Student: What chemical problem does this site pose? The target is a beta-lactamase-inhibitor-like PepSY-like domain-containing protein from a Chitinophagaceae bacterium, and the starting design is a helical minibinder.

Target: MATVALTVSAFAADVNKVSYRAIKHFTAEFKAAENVKWEVKEQFTRARFMYDGIPMEIYYSTDGELIGTSRLVQFESLPTRALVSLKERYKGYDFAEVIYFEHAQEGTHFYITAIKDGIKKVLKVDTEGSVSVFTKY

Starting binder: MEEIRFWLDAFSRVLRAINGSNRSDPWALELTYLTFLAIMRFRGGLSDEELEELEDELEKLFKRFLEQ

Backbone model:
């Protein structure tokens, strides 16, 4: 078992279990995708891949319906209102990478981990720039 | 190990809050689960083995909330 074989064996087995509906949608939408790695979980099927140098993830239901996609975006990609709100409400916090998540049913949100003095909060930002605390709920 | 425990605790708290708020719609739990998976994967700081362990535990917690 070579190092490559260890990483490939899990992905190769999973791709054979992926819904045809999911593969068909993925292949049509992401023709230029590279390093595609499929995982079939009990609750969903996920593909991890590179698209034009950007790491992305896409999630399908077990029936092959699109659930959503996620990727990193730059902090400056946040709506202007959110950038202002973060500066005012979270002074002194460090911010981790911004996660852009498109959910087929619930729409698009940004998720940011805000860190101060070792305390972490995950913030949720909608496309209109409203900021709320996701992990406090 | 401490990082894994932190994220599992955070996930459990959010799921309990959603389940108890009467604001739950069928997508709230799913969105929360997939959002945590995305955050873990992109933020770094965990090995591939630690990420797999964490995702397995998140899945177990999520299933419990679905089966209430």
């Amino acid at each position: 078992m070579a190092t490559v074989a260890l990483t490939v064996s899990a992905f190769a087995a999973d791709v054979n279990k992926v819904s045809y509906r999911a593969i068909k949608h993925f292949t049509a939408e992401f023709k230029a995708a590279e390093n595609v790695k499929w995982e079939v979980k009990e609750q969903f099927t996920r593909a991890r891949f590179m698209y034009d140098g950007i790491p992305m993830e896409i999630y399908y239901s077990t029936d092959g319906e699109l659930i959503g996609t996620s990727r990193l975006v730059q902090f400056e990609s946040l709506p202007t209102r959110a950038l202002v709100s973060l500066k005012e409400r979270y002074k002194g916090y460090d911010f981790a990478e911004v996660i852009y998540f498109e959910h087929a049913q619930e729409g698009t949100h940004f998720y940011i981990t805000a860190i101060k003095d070792g305390i972490k909060k995950v913030l949720k930002v909608d496309t209109e720039g409203s900021v709320s605390v996701f992990t406090k709920y | 190990m401490e990082e894994i425990r932190f994220w599992l605790d955070a996930f459990s708290r959010v799921l309990r809050a959603i389940n108890g708020s009467n604001r739950s719609d069928p997508w709230a739990l799913e969105l929360t689960y997939l959002t945590f998976l995305a955050i873990m994967r992109f933020r770094g700081g965990l090995s591939d083995e630690e990420l797999e362990e964490l995702e397995d535990e998140l899945e177990k917690l999520f299933k419990r909330f679905l089966e209430q």

Tutor: The site is a sheet of strands with exposed aromatic and aliphatic side chains, mixed with charges of both signs. A binder has to cover the greasy parts without stranding a charge. The binder's second helix lies across the sheet, flanked by the first and third. Nothing here is measured: every structure and every effect on binding is a model's prediction.

Student: With the starting design as the current lead, what comes of R to V at position 23, in a loop, and Y to Q at position 33, in the second helix?

Tutor: The modelled interface deteriorates. Binder Y33 rests against target F44, while R23 has no lasting contact, and the variant cannot be placed reliably. Losing an aromatic partner for F44 is a plausible cause, though the loop change may contribute.

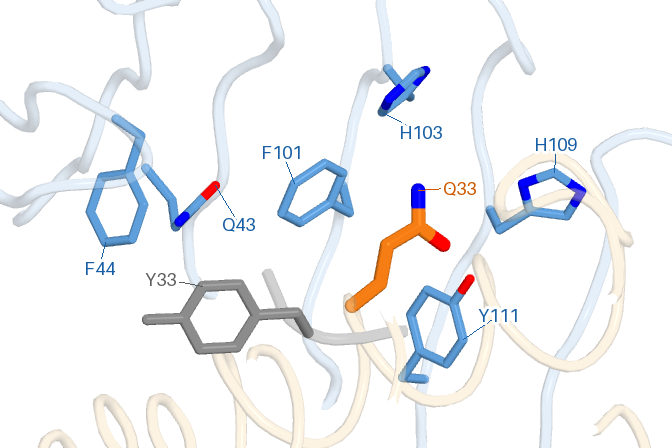
Y to Q at position 33, overlaid on the earlier pose near target Q43 and F44, with the old side chain gray, the new one orange and target residues blue. Throughout, dashed lines are the polar contacts of just the one model drawn; the text follows the consensus of the predictions, so the two can differ.

Student: And E to Y at position 3, in the first helix, with E to D at position 59, in the third?

Tutor: Predicted binding is about the same. The binder gives up E3's salt bridge to target K120, and tyrosine finds no partner, so that bridge looks dispensable. Binder D59 keeps a negative charge beside target E42. The lead stays.

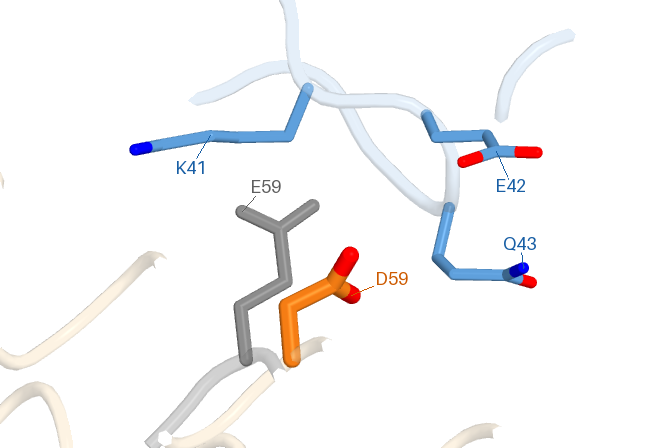
E to D at position 59, beside target K41, E42 and Q43.

Student: What about R to N at position 23 with Y to E at position 33?

Tutor: This variant is predicted to bind more weakly, and its position is uncertain. A carboxylate is probably a poor substitute for the ring against target F44, but R23 changes again too, so the two explanations remain tangled.

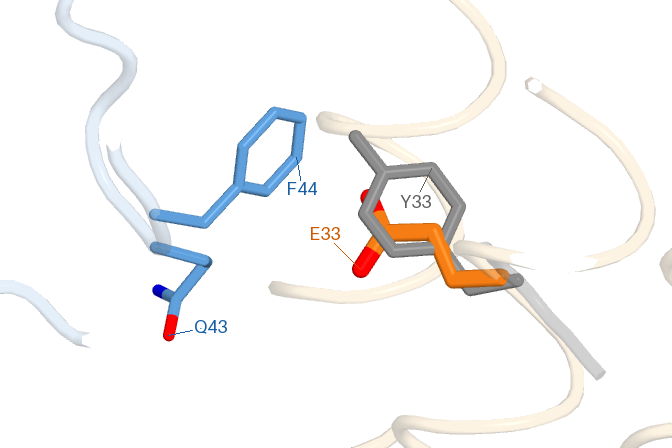
Y to E at position 33, near target Q43 and F44.

Student: In the second helix, what do A to V at position 38 and I to G at position 39 do?

Tutor: The pair is computed to be unfavorable. Binder A38 sits against target F101, and I39 meets target I99, Y111 and V122. No dependable pose emerges. Valine may crowd a tight spot, while glycine removes hydrophobic surface and tends to loosen helices.

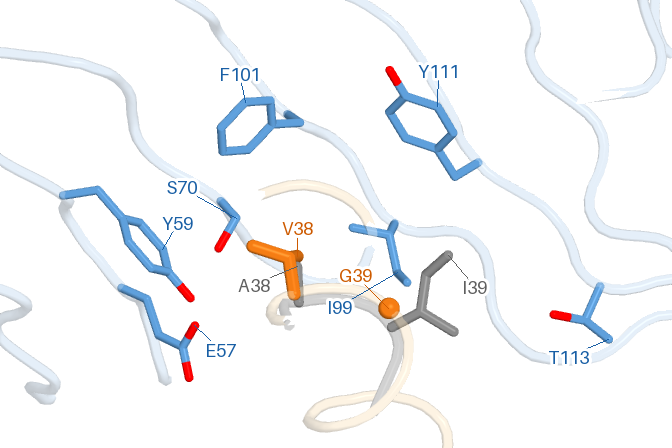
A to V at position 38 and I to G at position 39, near target I99, F101 and Y111.

Student: Next is R to L at position 23 with T to M at position 32.

Tutor: The modelled interface deteriorates, leaving no clear placement. Binder T32, in the second helix, touches target F134, where methionine may be too long. Alternatively, R23 may support the binder's own fold, which its lack of target contacts would not reveal.

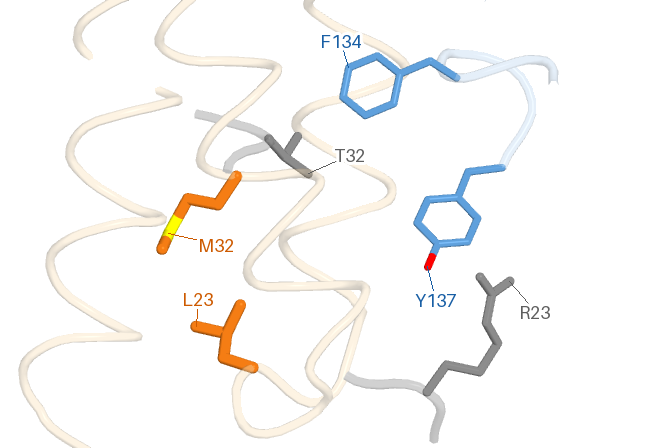
R to L at position 23 and T to M at position 32, overlaid on the earlier pose with target F134 and Y137.

Student: How about R to K at position 23 with F to A at position 42?

Tutor: Weaker binding is predicted, without a trustworthy pose. Binder F42, late in the second helix, fills a patch formed by target P55, M56, E57, S70, R71, L72 and I99. Lysine preserves the loop's charge, so I mainly suspect alanine of leaving that patch empty.

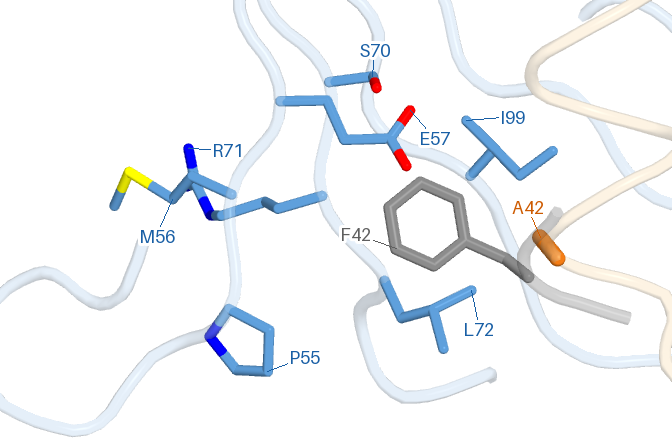
F to A at position 42, among target P55, M56, E57, S70, R71, L72 and I99.

Student: Staying in that helix, what of A to G at position 38 with R to W at position 43?

Tutor: The modelled interface is essentially no better or worse. Binder G38 only grazes target F101 and its neighbors. W43 lies against target A96 and K120, replacing an arginine whose charge opposed that lysine. A loss and a gain may cancel, and neither substitution is kept.

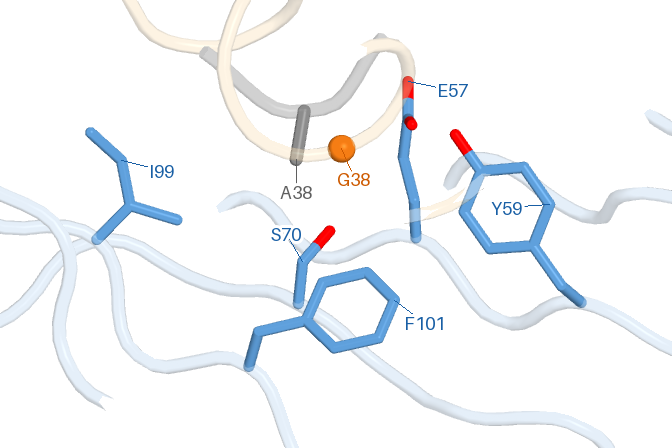
A to G at position 38, near target E57, Y59, S70, I99 and F101.

Student: And L to M at position 34 with L to K at position 37?

Tutor: That is computed to be unfavorable. Both binder leucines, in the second helix, touch target F44, and L34 also reaches target Y59, I67 and F101. The variant has no settled pose. A charged lysine could disrupt this hydrophobic cluster, although methionine might also fit less well.

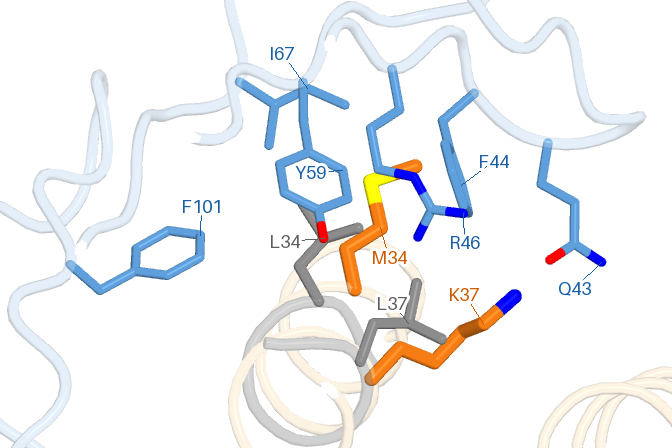
L to M at position 34 and L to K at position 37, near target F44, Y59, I67 and F101.

Student: What happens with F to M at position 42 and K to R at position 63?

Tutor: Predicted binding hardly changes, so the lead stands. Binder M42 loses target P55 and M56 but covers the rest of that patch, suggesting that hydrophobic bulk matters more than a ring. In the third helix, R63 keeps lysine's salt bridge to target E42.

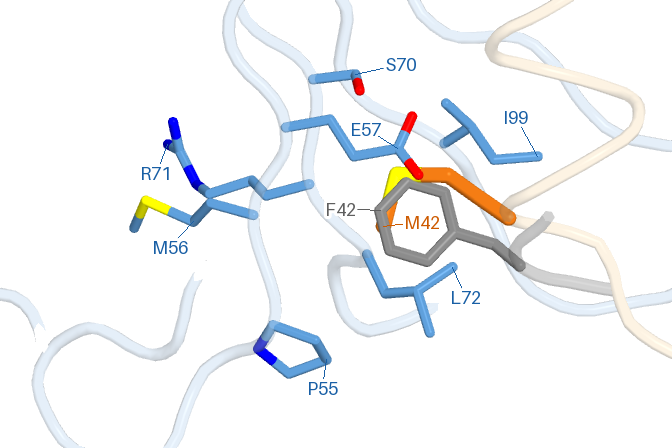
F to M at position 42, with target P55, M56, E57, S70, R71, L72 and I99.

Student: Now L to W at position 31, in the second helix, with E to R at position 55, in the third?

Tutor: The variant is expected to bind more weakly and cannot be positioned with confidence. Binder L31 nestles among target F101, H103 and E106, where tryptophan may be oversized. Binder E55 pairs with target K41 and R46, which arginine would repel. Either could explain it.

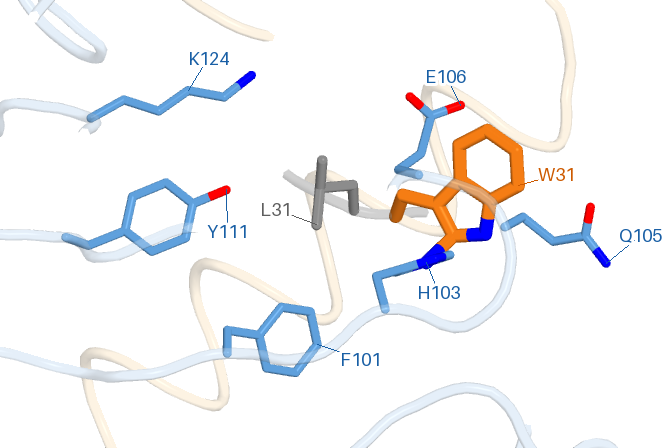
L to W at position 31, near target F101, H103 and E106.

Student: What about T to V at position 32 with E to S at position 59?

Tutor: The computed effect is roughly neutral, and both are set aside. Valine resembles threonine in shape and still meets target F134. Serine removes a negative charge beside target E42 but makes little contact itself, so relieving that repulsion brings no evident gain.

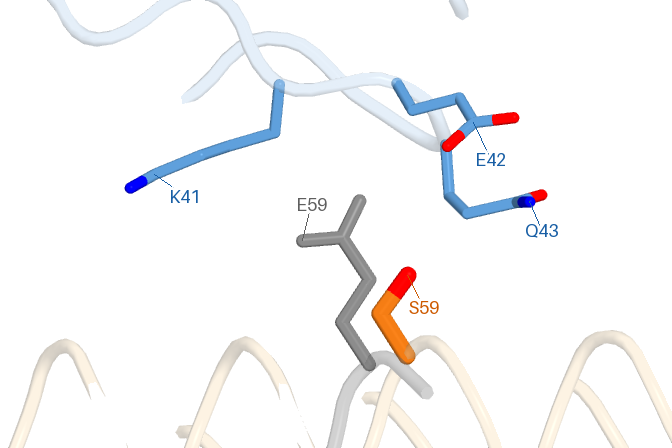
E to S at position 59, beside target K41, E42 and Q43.

Student: And I to M at position 39 with R to N at position 41, both in the second helix?

Tutor: Predicted binding stays about level. Binder M39 keeps isoleucine's partners and adds target F134. Binder R41 lies against target E57 but near the positive R46 and R48, whereas N41 hydrogen-bonds to R48 and E57. These attractive contacts do not displace the lead.

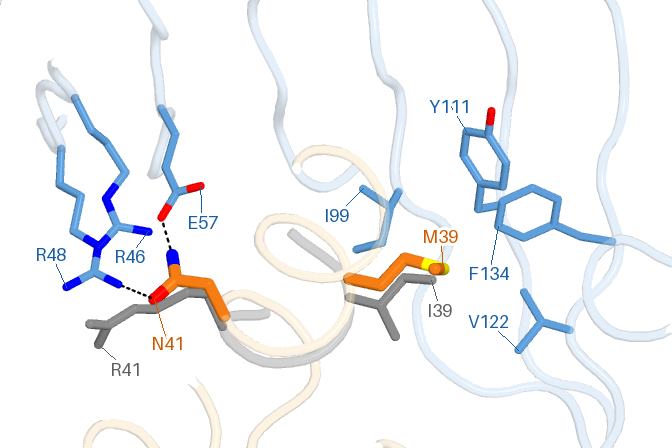
I to M at position 39 and R to N at position 41, with target R48, E57, Y111 and F134.

Student: What comes of W to R at position 7, in the first helix, with E to Q at position 30, in the second?

Tutor: The modelled interface improves greatly, making this the current lead. Binder W7 touches target V122, but R7 lies against target Y137 instead. Nearby, binder A10 and R13 gain hydrogen bonds to target T135 and the K136 backbone. Q30 trades glutamate's contacts with target I67 and H103 for a hydrogen bond to the target's Q43 backbone. The first helix may sit better, or removing a charge beside hydrophobic I67 may help; the credit cannot be divided.

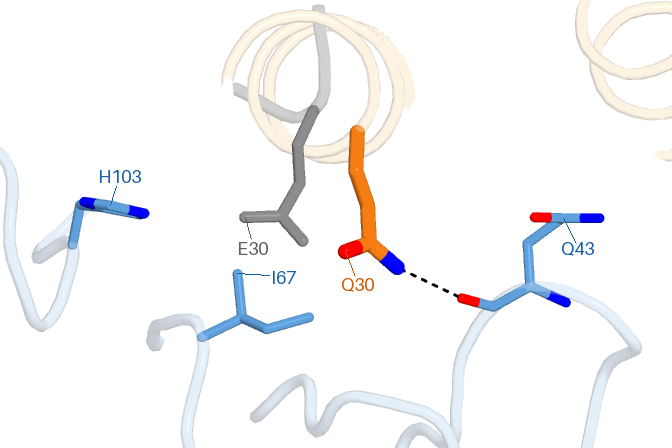
E to Q at position 30, near target Q43, I67 and H103.

Student: On that lead, what do I to K at position 39 and L to F at position 66 do?

Tutor: Much weaker binding is predicted, and no reliable pose remains. Binder I39 now meets target Y111, V122 and F134, where burying a charge would probably be costly. L66, in the third helix, only brushes target Q43, so it is the lesser suspect.

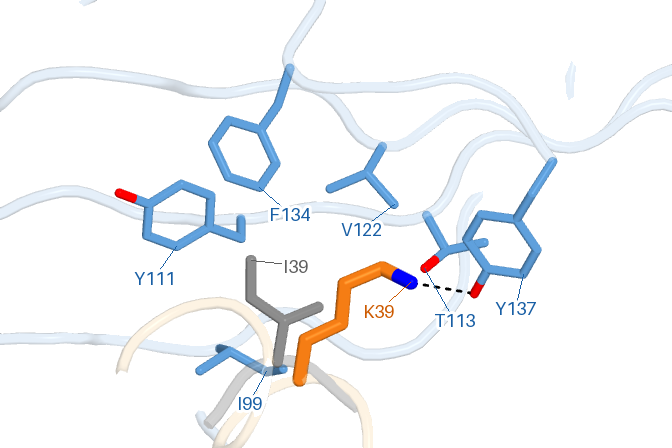
I to K at position 39, near target Y111, V122 and F134.

Student: And A to G at position 38 with R to S at position 41?

Tutor: The modelled interface deteriorates sharply, with no dependable placement. In this lead, binder A38 touches target F101, and R41 forms a salt bridge with target E57. Glycine at 38 and asparagine at 41 are each tolerated in earlier variants, so serine may be too short, or shrinking both residues in this lead may cost too much.

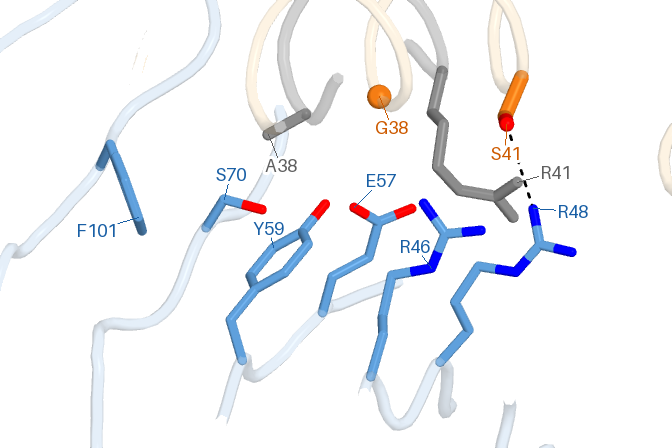
A to G at position 38 and R to S at position 41, near target R46, E57 and F101.

Student: What of L to H at position 31 with G to E at position 45, in the loop after the second helix?

Tutor: This variant is predicted to bind more tightly and becomes the current lead. Binder H31 keeps leucine's contacts with target H103 and E106 and also reaches F101 and H109; a compact polar ring may suit this mixed pocket. Where glycine has no steady partner, E45 forms a salt bridge with target K120 and a hydrogen bond to target Y137. Either substitution could supply the gain.

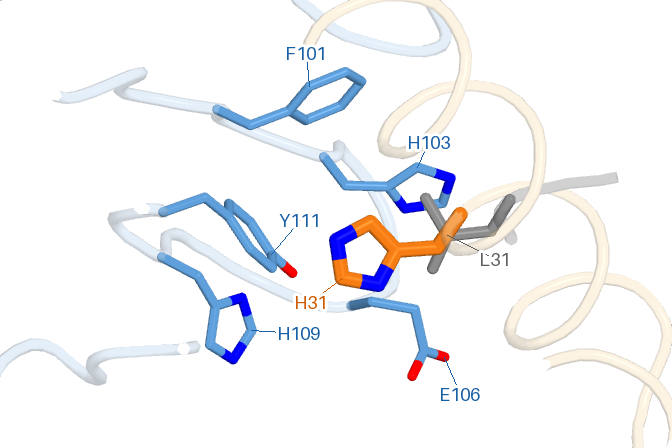
L to H at position 31, among target F101, H103, E106, H109 and Y111.

Student: How do Y to F at position 33 and I to L at position 39 fare?

Tutor: They are computed to be unfavorable. Binder F33 still meets target F44, while L39 keeps target F134 and exchanges Y111 for I99 and V122. The contacts offer no clear explanation, though the missing hydroxyl or altered branching may matter.

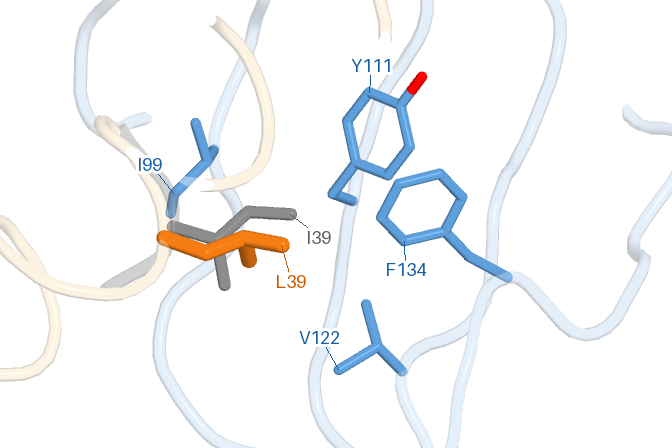
I to L at position 39, near target I99, Y111, V122 and F134.

Student: What about R to E at position 41 with K to Y at position 63?

Tutor: The variant is expected to bind far more weakly. Binder R41 and K63 form salt bridges with target E57 and E42, respectively, and neither replacement holds a contact. Glutamate might seem suited to target R46 and R48, but E57 could repel it.

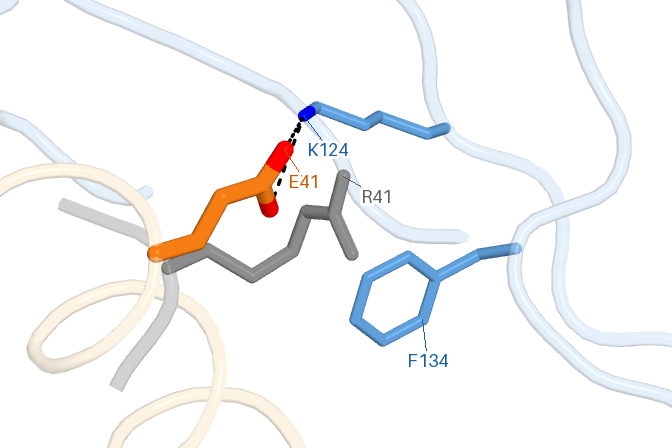
R to E at position 41, with the old binder overlaid on the new pose and target K124 and F134 drawn.

Student: And R to E at position 13, in the first helix, with A to H at position 38?

Tutor: The modelled interface deteriorates severely, and the binder's placement is unresolved. Glutamate cannot donate the hydrogen bond that binder R13 makes to the target's K136 backbone. Histidine probably also overfills the space A38 occupies against target F101.

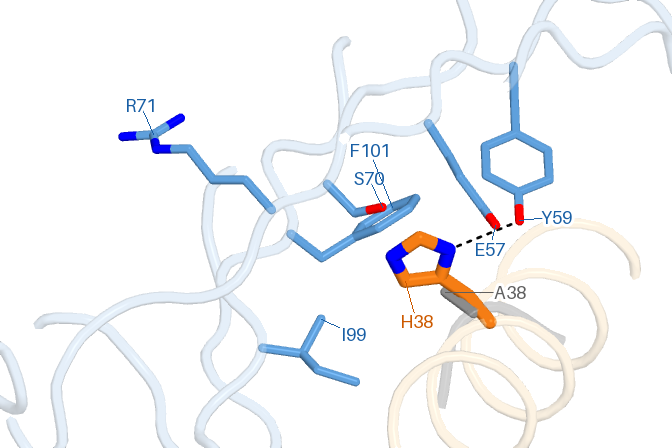
A to H at position 38, near target Y59, I99 and F101.

Student: Which design comes out best overall?

Tutor: The current lead, with W to R at position 7, E to Q at position 30, L to H at position 31 and G to E at position 45. It is predicted to bind much more tightly than the start, in a confidently modelled pose where Q30 is back against target I67 and H103.

Final binder: MEEIRFRLDAFSRVLRAINGSNRSDPWALQHTYLTFLAIMRFRGELSDEELEELEDELEKLFKRFLEQ

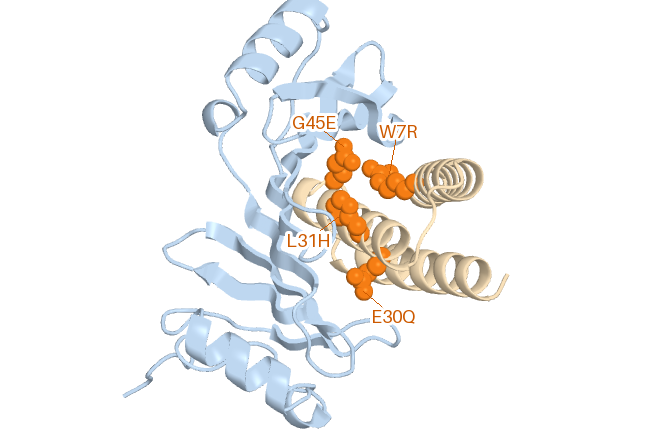
The final complex, with the target pale blue, the binder pale orange and side chains differing from the start as orange spheres.

Student: So what does this target want from a binder?

Tutor: The predictions favor a hydrophobic second helix: tyrosine at binder position 33 and leucines at 34 and 37 around target F44, a small residue at 38 against F101, isoleucine or perhaps methionine at 39 by Y111 and F134, and phenylalanine or methionine at 42 by L72 and I99.

Around that core they favor polar partners: binder R7 and R13 by the target's C-terminal end, Q30 and H31 near target H103, and E45 by target K120. Binder R41, E55 and K63 pair with target E57, R46 and E42.

They argue against charges at binder positions 33, 37 and 39, bulk at 38, tryptophan at 31, a tiny residue at 39 or 42, and charge reversal at 13, 41 or 55, and they suggest caution in replacing R23. Because the substitutions come in pairs, each of these preferences remains an inference.